# Substitutions in a minibinder against a CdiI domain

The starting design is a 69-residue minibinder that lays a sheet and a helix against its target, a CdiI C-terminal domain-containing protein from Gammaproteobacteria.

Target: MKVTCKTNKIGENFSAETASRLKRYISIGDDELEIEIGKEYVVYGIELWDNSPWLYICAEPYDEYPKPFALDFFEISDKKLSSHWILKSKETHNNKNKTQFVFQEWAEDDSFYENLVNEDQTCITIFNRYKKLIDTE

Starting design: MEVERKGENRWIVYFRSKKGELVKGIATRKGKLFFVLFMIVSDEDKNVQPVIFLSLEEAVRLALELVNQ

Predicted complex (target, then binder):
């Protein structure tokens, strides 16, 4: 799955409802997200959260972990889901559902993403392996 | 609220929700923006939706709003 960035700001082209939802998680004032308009990104995972899809993307090619960006910033340029993803869904804090389409080690370990962001070398090695596999699909 | 600097661009934050839940934040900075991942330490549902902020204090405030919903 690949997406092309169409905007990197929460601007007037969003509905007030969409902008309010995004601002629950994003507070950047007049600054820009680290994604570039017109650039295509590989999606390494999808999370359905707060009734909306969030895409795990490496904004820089050598990022050791992907960060979640709302689908609202992108157009889908390749609709094929990765063959390396599995579905995980569970009820979370405040009885909301969280659904993930991510690789097995991520889906099966609730601490995997935390450990990856915290520079755990085992988690980084696992992510880099899937990154290469997904990049070449 | 406790804040531990772990590197030039890395912080760990601990705070409690209204319910007394211990929340951990991992904050990383790139330029002006922080990426912060929040999680409830004592719960198997560890992930709170990550957020991007201009300041760590603002990140904590918004995370409290999300956890206390």
């Amino acid at each position: 799955m690949k997406v092309t960035c169409k905007t990197n700001k929460i601007g007037e082209n969003f509905s007030a409802e969409t902008a309010s939802r995004l601002k629950r998680y994003i507070s950047i004032g007049d600054d820009e997200l680290e994604i570039e308009i017109g650039k295509e990104y590989v999606v390494y995972g999808i999370e359905l959260w707060d009734n909306s899809p969030w895409l795990y993307i490496c904004a820089e090619p050598y990022d050791e972990y992907p960060k979640p960006f709302a689908l609202d910033f992108f157009e889908i340029s390749d609709k094929k889901l990765s063959s390396h993803w599995i579905l995980k869904s569970k009820e979370t804090h405040n009885n909301k559902n969280k659904t993930q389409f991510v690789f097995q080690e991520w889906a099966e370990d609730d601490s995997f993403y935390e450990n990856l962001v915290n520079e755990d070398q085992t988690c980084i090695t696992i992510f880099n392996r899937y990154k290469k596999l997904i990049d070449t699909e | 609220m406790e804040v531990e600097r772990k590197g030039e661009n890395r912080w760990i934050v601990y705070f409690r929700s209204k319910k007394g839940e211990l929340v951990k934040g991992i904050a990383t900075r790139k330029g002006k923006l922080f990426f912060v991942l929040f999680m409830i330490v004592s719960d198997e549902d560890k992930n709170v939706q990550p957020v991007i902020f201009l300041s760590l204090e603002e990140a904590v405030r918004l995370a409290l709003e999300l956890v206390n919903q």

On the binder's fourth strand, Phe35 and Leu37 cover a target patch that includes Tyr65, Pro68, Tyr113 and Val117. The fifth strand pairs its backbone with target Tyr25 and Ser27, while the binder's helix rests Leu62 and Leu66 against that tyrosine. All structures, gains, losses and unchanged outcomes here are computed, not measured.

## Mutant 1: L37H and E44D

Problem: Binder Leu37 touches target Tyr113, Glu114 and Val117, while binder Glu44, in a loop, makes a backbone hydrogen bond to target Lys90. What do L37H and E44D do?

Solution: Predicted binding is weaker, so the start remains the working design. His37 keeps only target Tyr113, and Asp44 has no lasting partner. Polar histidine probably suits this patch less well than leucine, though either substitution could be responsible.

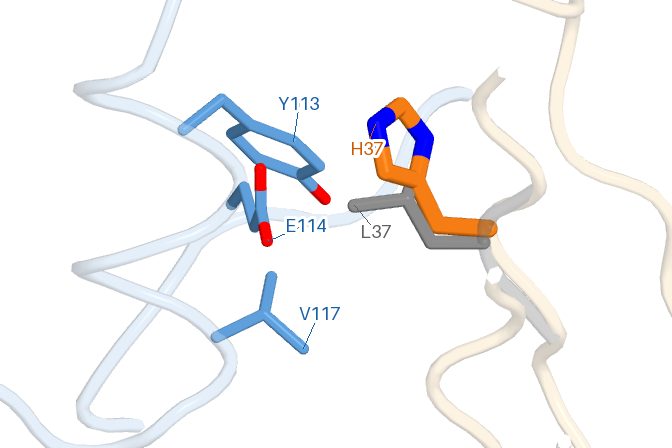
L37H beside target Tyr113, Glu114 and Val117, with the old side chain gray, the new one orange and target residues blue. The close-ups each come from a single predicted structure, whose polar contacts are dashed; the text goes by what most predictions agree on, which may be fewer bonds.

## Mutant 2: I26A and L37F

Problem: Binder Ile26, on the third strand, lies against target Val117 and Asn118, sharing the valine with binder Leu37. How do I26A and L37F fare?

Solution: The calculation strongly disfavors the pair, which is dropped. The mutant cannot be placed reliably, so its contacts are unknown. Alanine may leave a hollow, or phenylalanine may crowd the patch.

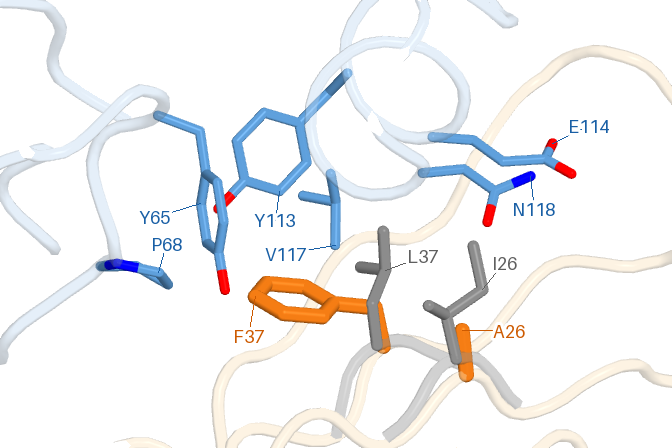
L37F and I26A, overlaid on the earlier design's pose, near target Tyr113, Val117 and Asn118.

## Mutant 3: L54F and V67S

Problem: Binder loop residue Leu54 pairs backbones with target Ser27 and touches Ile28. Val67, in the binder's helix, grazes target His93 and Asn94. What follows from L54F and V67S?

Solution: Predicted binding is about the same, and neither is kept. Phe54 retains the backbone bond and spreads over target Ser27, Ile28, Gly29 and Asp31, while Ser67 has no stable contact. The backbone bond may matter more here than side-chain size.

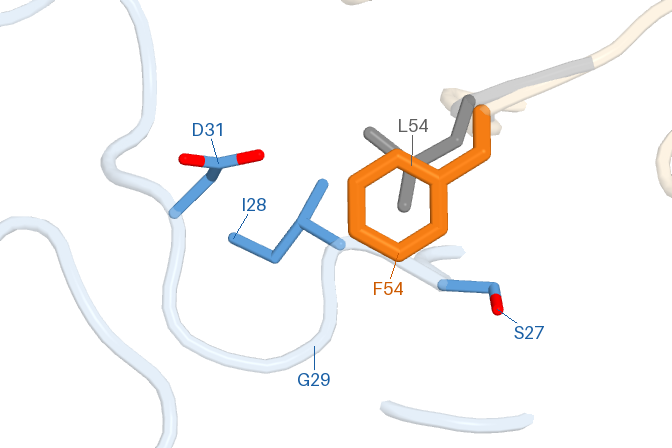
L54F with target Ser27, Ile28, Gly29 and Asp31.

## Mutant 4: M39R and N47D

Problem: Binder Met39, on the fourth strand, rests on target Glu114, and binder loop residue Asn47 skims target Lys98 and Asp110. What happens with M39R and N47D?

Solution: The modelled interaction gets stronger, and this becomes the working design. Arg39 adds a salt bridge to target Glu114, and Asp47 bridges to target Lys90 and Lys98. Charge pairing is a plausible cause, but this mutant cannot separate the substitutions.

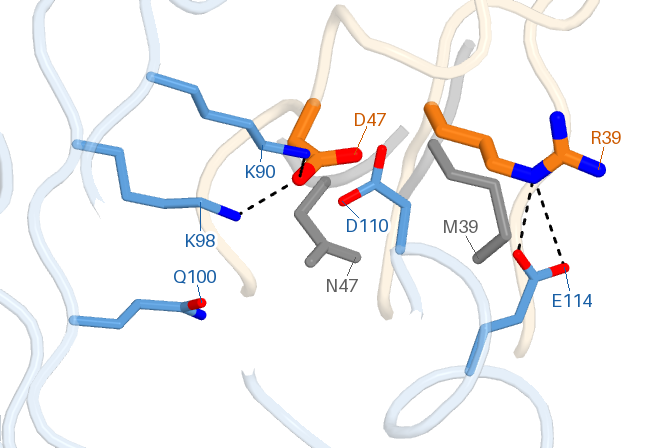
N47D and M39R with target Lys90, Lys98 and Glu114.

## Mutant 5: R10L and K46G

Problem: Binder Arg10, on the second strand, hydrogen-bonds to target Asn118 and forms a salt bridge with Glu119. Binder loop residue Lys46 touches target His93. What is the effect of R10L and K46G?

Solution: The predicted effect is neutral, and the working design stands. Leu10 loses the polar bonds but still lies against the same residues, while Gly46 hardly reaches target His93. Those bonds may add little because water competes for them.

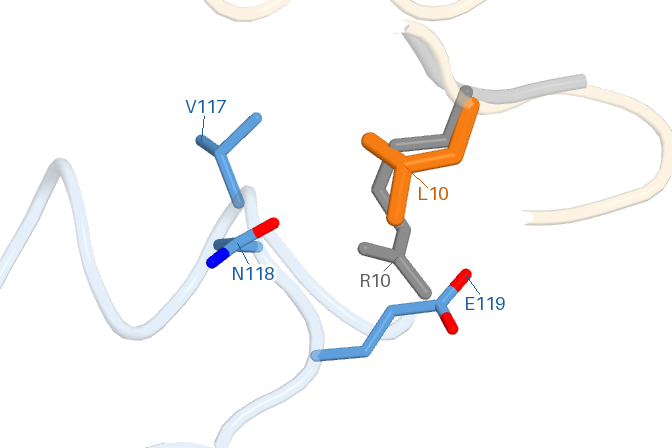
R10L with target Val117, Asn118 and Glu119.

## Mutant 6: K30R and R39N

Problem: Binder Lys30, on the third strand, forms salt bridges with target Glu60 and Asp63, as binder Arg39 does with target Glu114. How do K30R and R39N compare?

Solution: The modelled interaction holds level, and neither is carried forward. Arg30 bridges to target Glu34 and Asp63 but nears the positive Lys67. Asn39 hydrogen-bonds to target Glu114, suggesting that a neutral polar partner can also serve there.

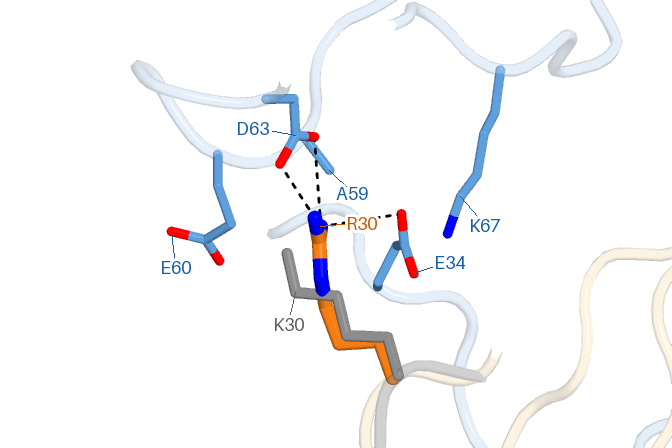
K30R among target Glu34, Glu60, Asp63 and Lys67.

## Mutant 7: F35L and I40F

Problem: Binder Phe35 nestles among target Tyr65, Lys67, Pro68 and Tyr113, and Ile40, on the same binder strand, meets target His93. What do F35L and I40F do?

Solution: Predicted binding is much weaker, and the pair is dropped. Leu35 keeps target Lys67 and Pro68 but loses the tyrosines, whereas Phe40 still meets His93. The missing ring at binder position 35 is the likelier cause, though it is not tested alone.

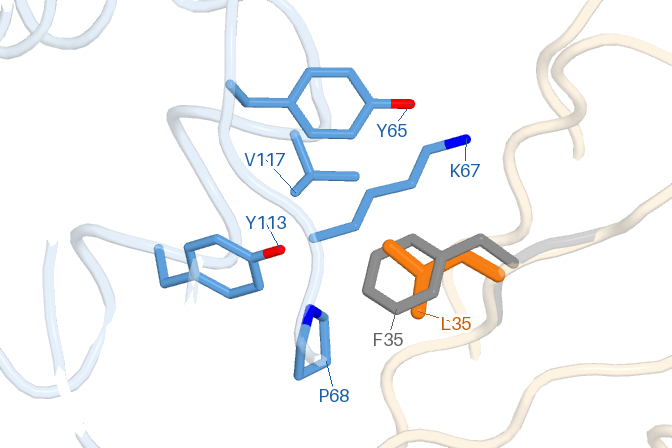
F35L with target Tyr65, Lys67, Pro68 and Tyr113.

## Mutant 8: F53A and L62F

Problem: Binder Phe53, on the fifth strand, touches target Ser27, and binder Leu62 leans on target Arg24 and Tyr25. What comes of F53A and L62F?

Solution: The pair is favored by the calculation and enters the working design. Ala53 only brushes target Ser27, while Phe62 reaches it and keeps Arg24 and Tyr25. Removing the ring at binder position 53 may let the helix settle closer, but the contacts do not show which substitution helps.

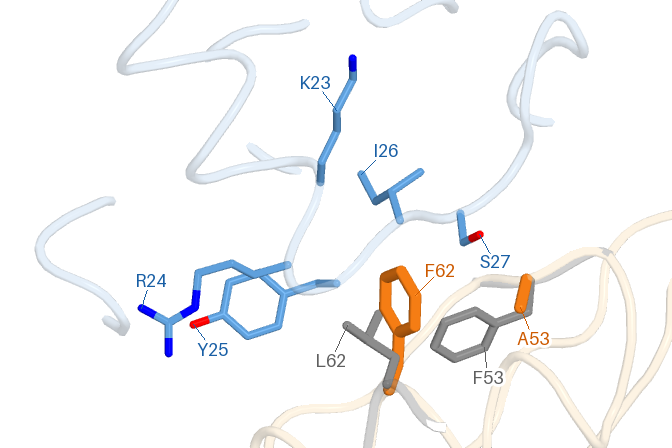
L62F and F53A with target Arg24, Tyr25 and Ser27.

## Mutant 9: K30Q and F35D

Problem: Binder Lys30 now bridges to target Glu34 and Asp63, and binder Phe35 occupies its tyrosine-lined site. How do K30Q and F35D fare?

Solution: The predicted effect is negative, so neither is kept. Gln30 loses the salt bridges. Asp35 gains one with target Lys67 but gives up Tyr65, Pro68 and Tyr113. A charge pair probably cannot replace broad aromatic packing, and losing the lysine may add to the cost.

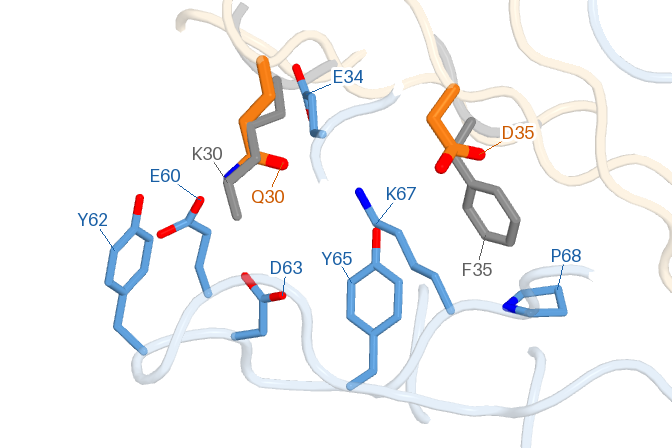
F35D and K30Q with target Glu34, Asp63, Tyr65, Lys67 and Pro68.

## Mutant 10: E58P and F62I

Problem: In the binder's helix, Glu58 hydrogen-bonds to target Ser27, and Phe62 covers target Arg24, Tyr25 and Ser27. What happens with E58P and F62I?

Solution: The modelled interaction gets weaker, and the working design stays. Pro58 has no regular partner, and Ile62 merely grazes target Arg24 and Ser27. Proline lacks a polar side chain and isoleucine branches close to the backbone, so either could loosen the helix's hold.

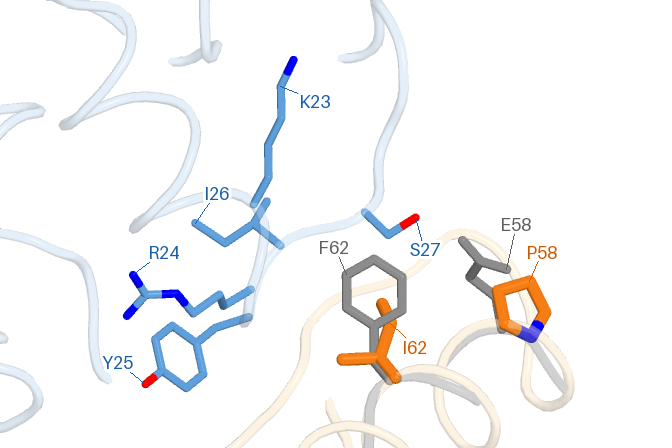
F62I and E58P with target Arg24, Tyr25 and Ser27.

## Mutant 11: L37R and L54M

Problem: Binder Leu37 contacts target Tyr113 and Glu114, and binder Leu54 contacts target Ser27 and Ile28. What follows from L37R and L54M?

Solution: This mutant is disfavored by the calculation and set aside. Met54 preserves leucine's contacts. Arg37 bridges to target Glu47 and hydrogen-bonds to Tyr56, but approaches the positive Lys98. Repulsion and the cost of burying a charge probably outweigh the new bonds.

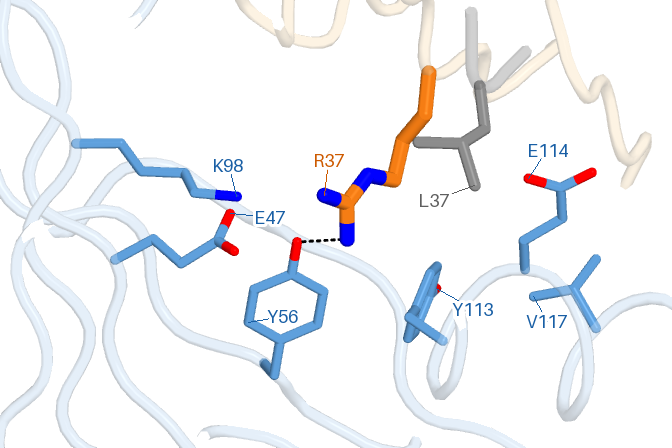
L37R with target Glu47, Tyr56, Lys98 and Tyr113.

## Mutant 12: K46Y and D47T

Problem: Binder Lys46 touches target His93. Binder Asp47 touches target Thr92 and bridges to Lys98, but sits near the target's negative Glu47. What do K46Y and D47T do?

Solution: Predicted binding is essentially unchanged, and neither is adopted. Tyr46 skims target Thr92, and Thr47 skims target Trp49. Losing an attraction along with a repulsion may roughly balance out.

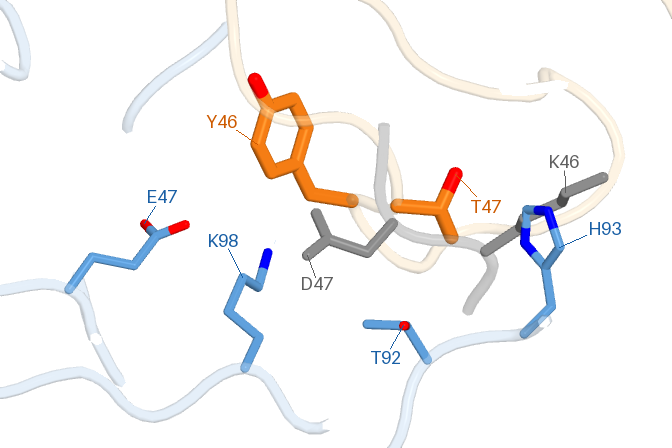
D47T and K46Y with target Glu47, Thr92, His93 and Lys98.

## Mutant 13: D47N and F62L

Problem: Binder Asp47 lies near target Lys98 and Glu47, and binder Phe62 rests on target Arg24, Tyr25 and Ser27. What happens when D47N and F62L restore the starting residues?

Solution: The predicted effect is positive, making this the working design. Asn47 touches target Thr92 without the charge conflict, and Leu62 fits against target Tyr25, Ile26 and Ser27. Binder Phe35 and Leu37 also regain target Val117. Any of these could help, and the earlier gains evidently do not require keeping Asp47 and Phe62.

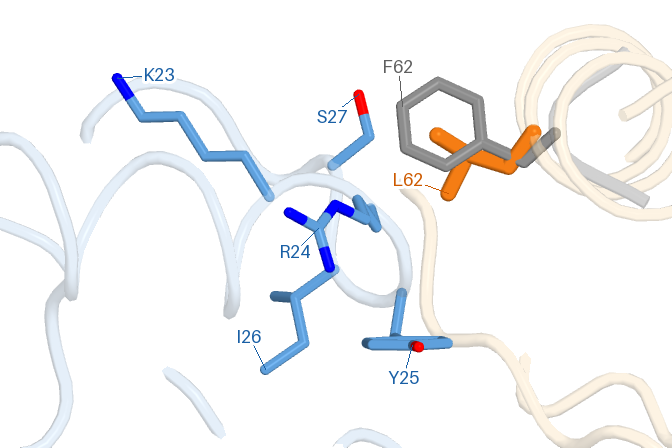
F62L with target Tyr25, Ile26 and Ser27.

## Mutant 14: K46T and L66K

Problem: Binder Lys46 now hydrogen-bonds to target Ser111, and binder Leu66 lies against target Tyr25. How do K46T and L66K fare?

Solution: Predicted binding is weaker, and both are dropped. Thr46 touches target Thr92. Lys66 keeps target Tyr25 and adds hydrogen bonds with Arg24 and Asn94, yet binder Phe35 and Leu37 lose target Val117. The local contacts do not explain the result, though a shift across the sheet might.

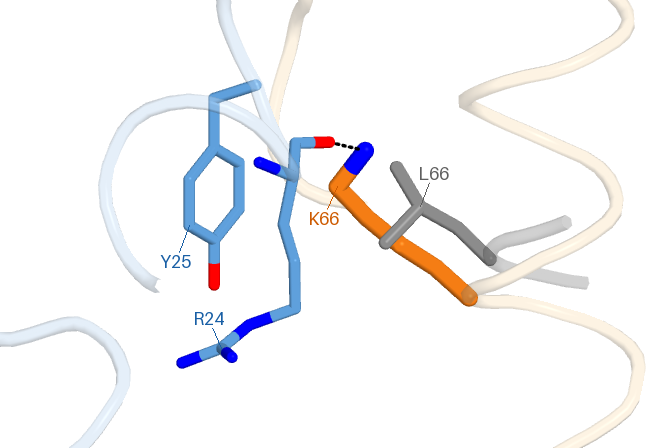
L66K with target Arg24 and Tyr25.

## Mutant 15: E44P and V48R

Problem: In the binder's loop, Glu44 now has no lasting partner, and Val48 touches target Glu114. What is the effect of E44P and V48R?

Solution: The calculation shows no clear preference, so the working design stands. Pro44 just reaches target Lys90, and Arg48 grazes target Asn94 without pairing with Glu114. The loop seems able to absorb these substitutions.

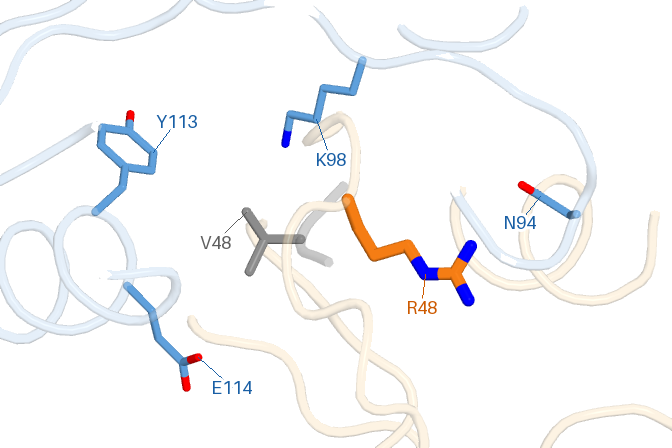
V48R with target Asn94, Lys98 and Glu114.

## Mutant 16: D45N and P50I

Problem: Binder loop residue Asp45 lightly touches target Lys90, Thr92, His93 and Asp110. Binder Pro50, on the fifth strand, sits against target Trp49 and Pro68. What comes of D45N and P50I?

Solution: The modelled interaction stays about level, and neither is kept. Asn45 makes a backbone hydrogen bond to target Lys90. Ile50 keeps target Pro68, while binder Gln49 takes over the contact with target Trp49, perhaps compensating.

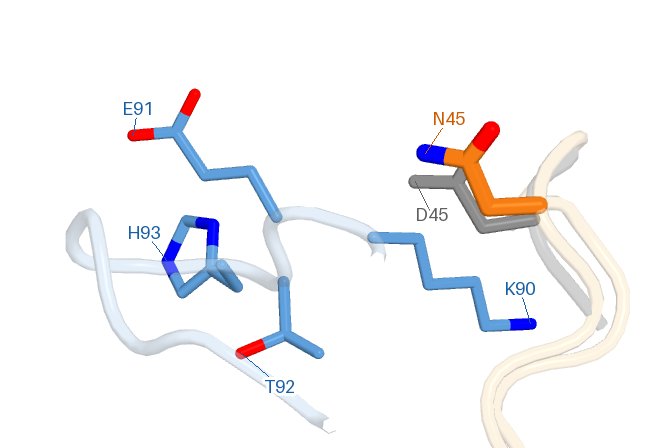
D45N with target Lys90, Thr92 and His93.

## The design with M39R and F53A

The best design overall is mutant 13: MEVERKGENRWIVYFRSKKGELVKGIATRKGKLFFVLFRIVSDEDKNVQPVIALSLEEAVRLALELVNQ

It differs from the start only by M39R and F53A. Its predicted binding is much stronger, and its interface is modelled with confidence. Neither substitution is tested alone, so they share the credit.

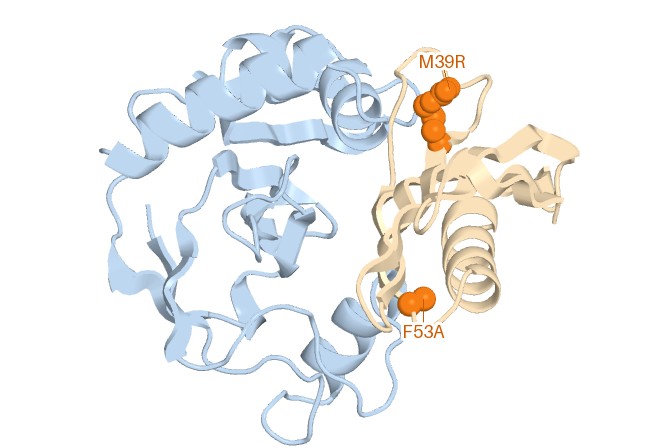
The whole final complex, with the target pale blue, the binder pale orange and the M39R and F53A side chains as orange spheres.

## What this target wants

The predictions favor a nonpolar center on the binder's sheet, with an aromatic ring at position 35 against target Tyr65 and Pro68, leucine at 37 against target Tyr113 and Val117, and isoleucine at 26 alongside. Binder positions 52 and 54 supply backbone pairing along target Tyr25 to Ser27. The favored helix offers glutamate at 58 to target Ser27 and leucines at 62 and 66 to target Tyr25.

Around this center, the favored binder has a polar partner for target Glu114 at position 39, a small residue at 53, and a positive one at 30 facing target Glu34 and Glu60. Binder positions 10 and 54 and much of the loop from 44 to 48 appear tolerant.

Judging from paired substitutions, the predictions argue against removing the ring at binder position 35, putting polar or bulky residues at 37, shrinking 26, or introducing proline at 58, isoleucine at 62 or lysine at 66. New salt bridges at the nonpolar center do not appear to repay the packing they disturb.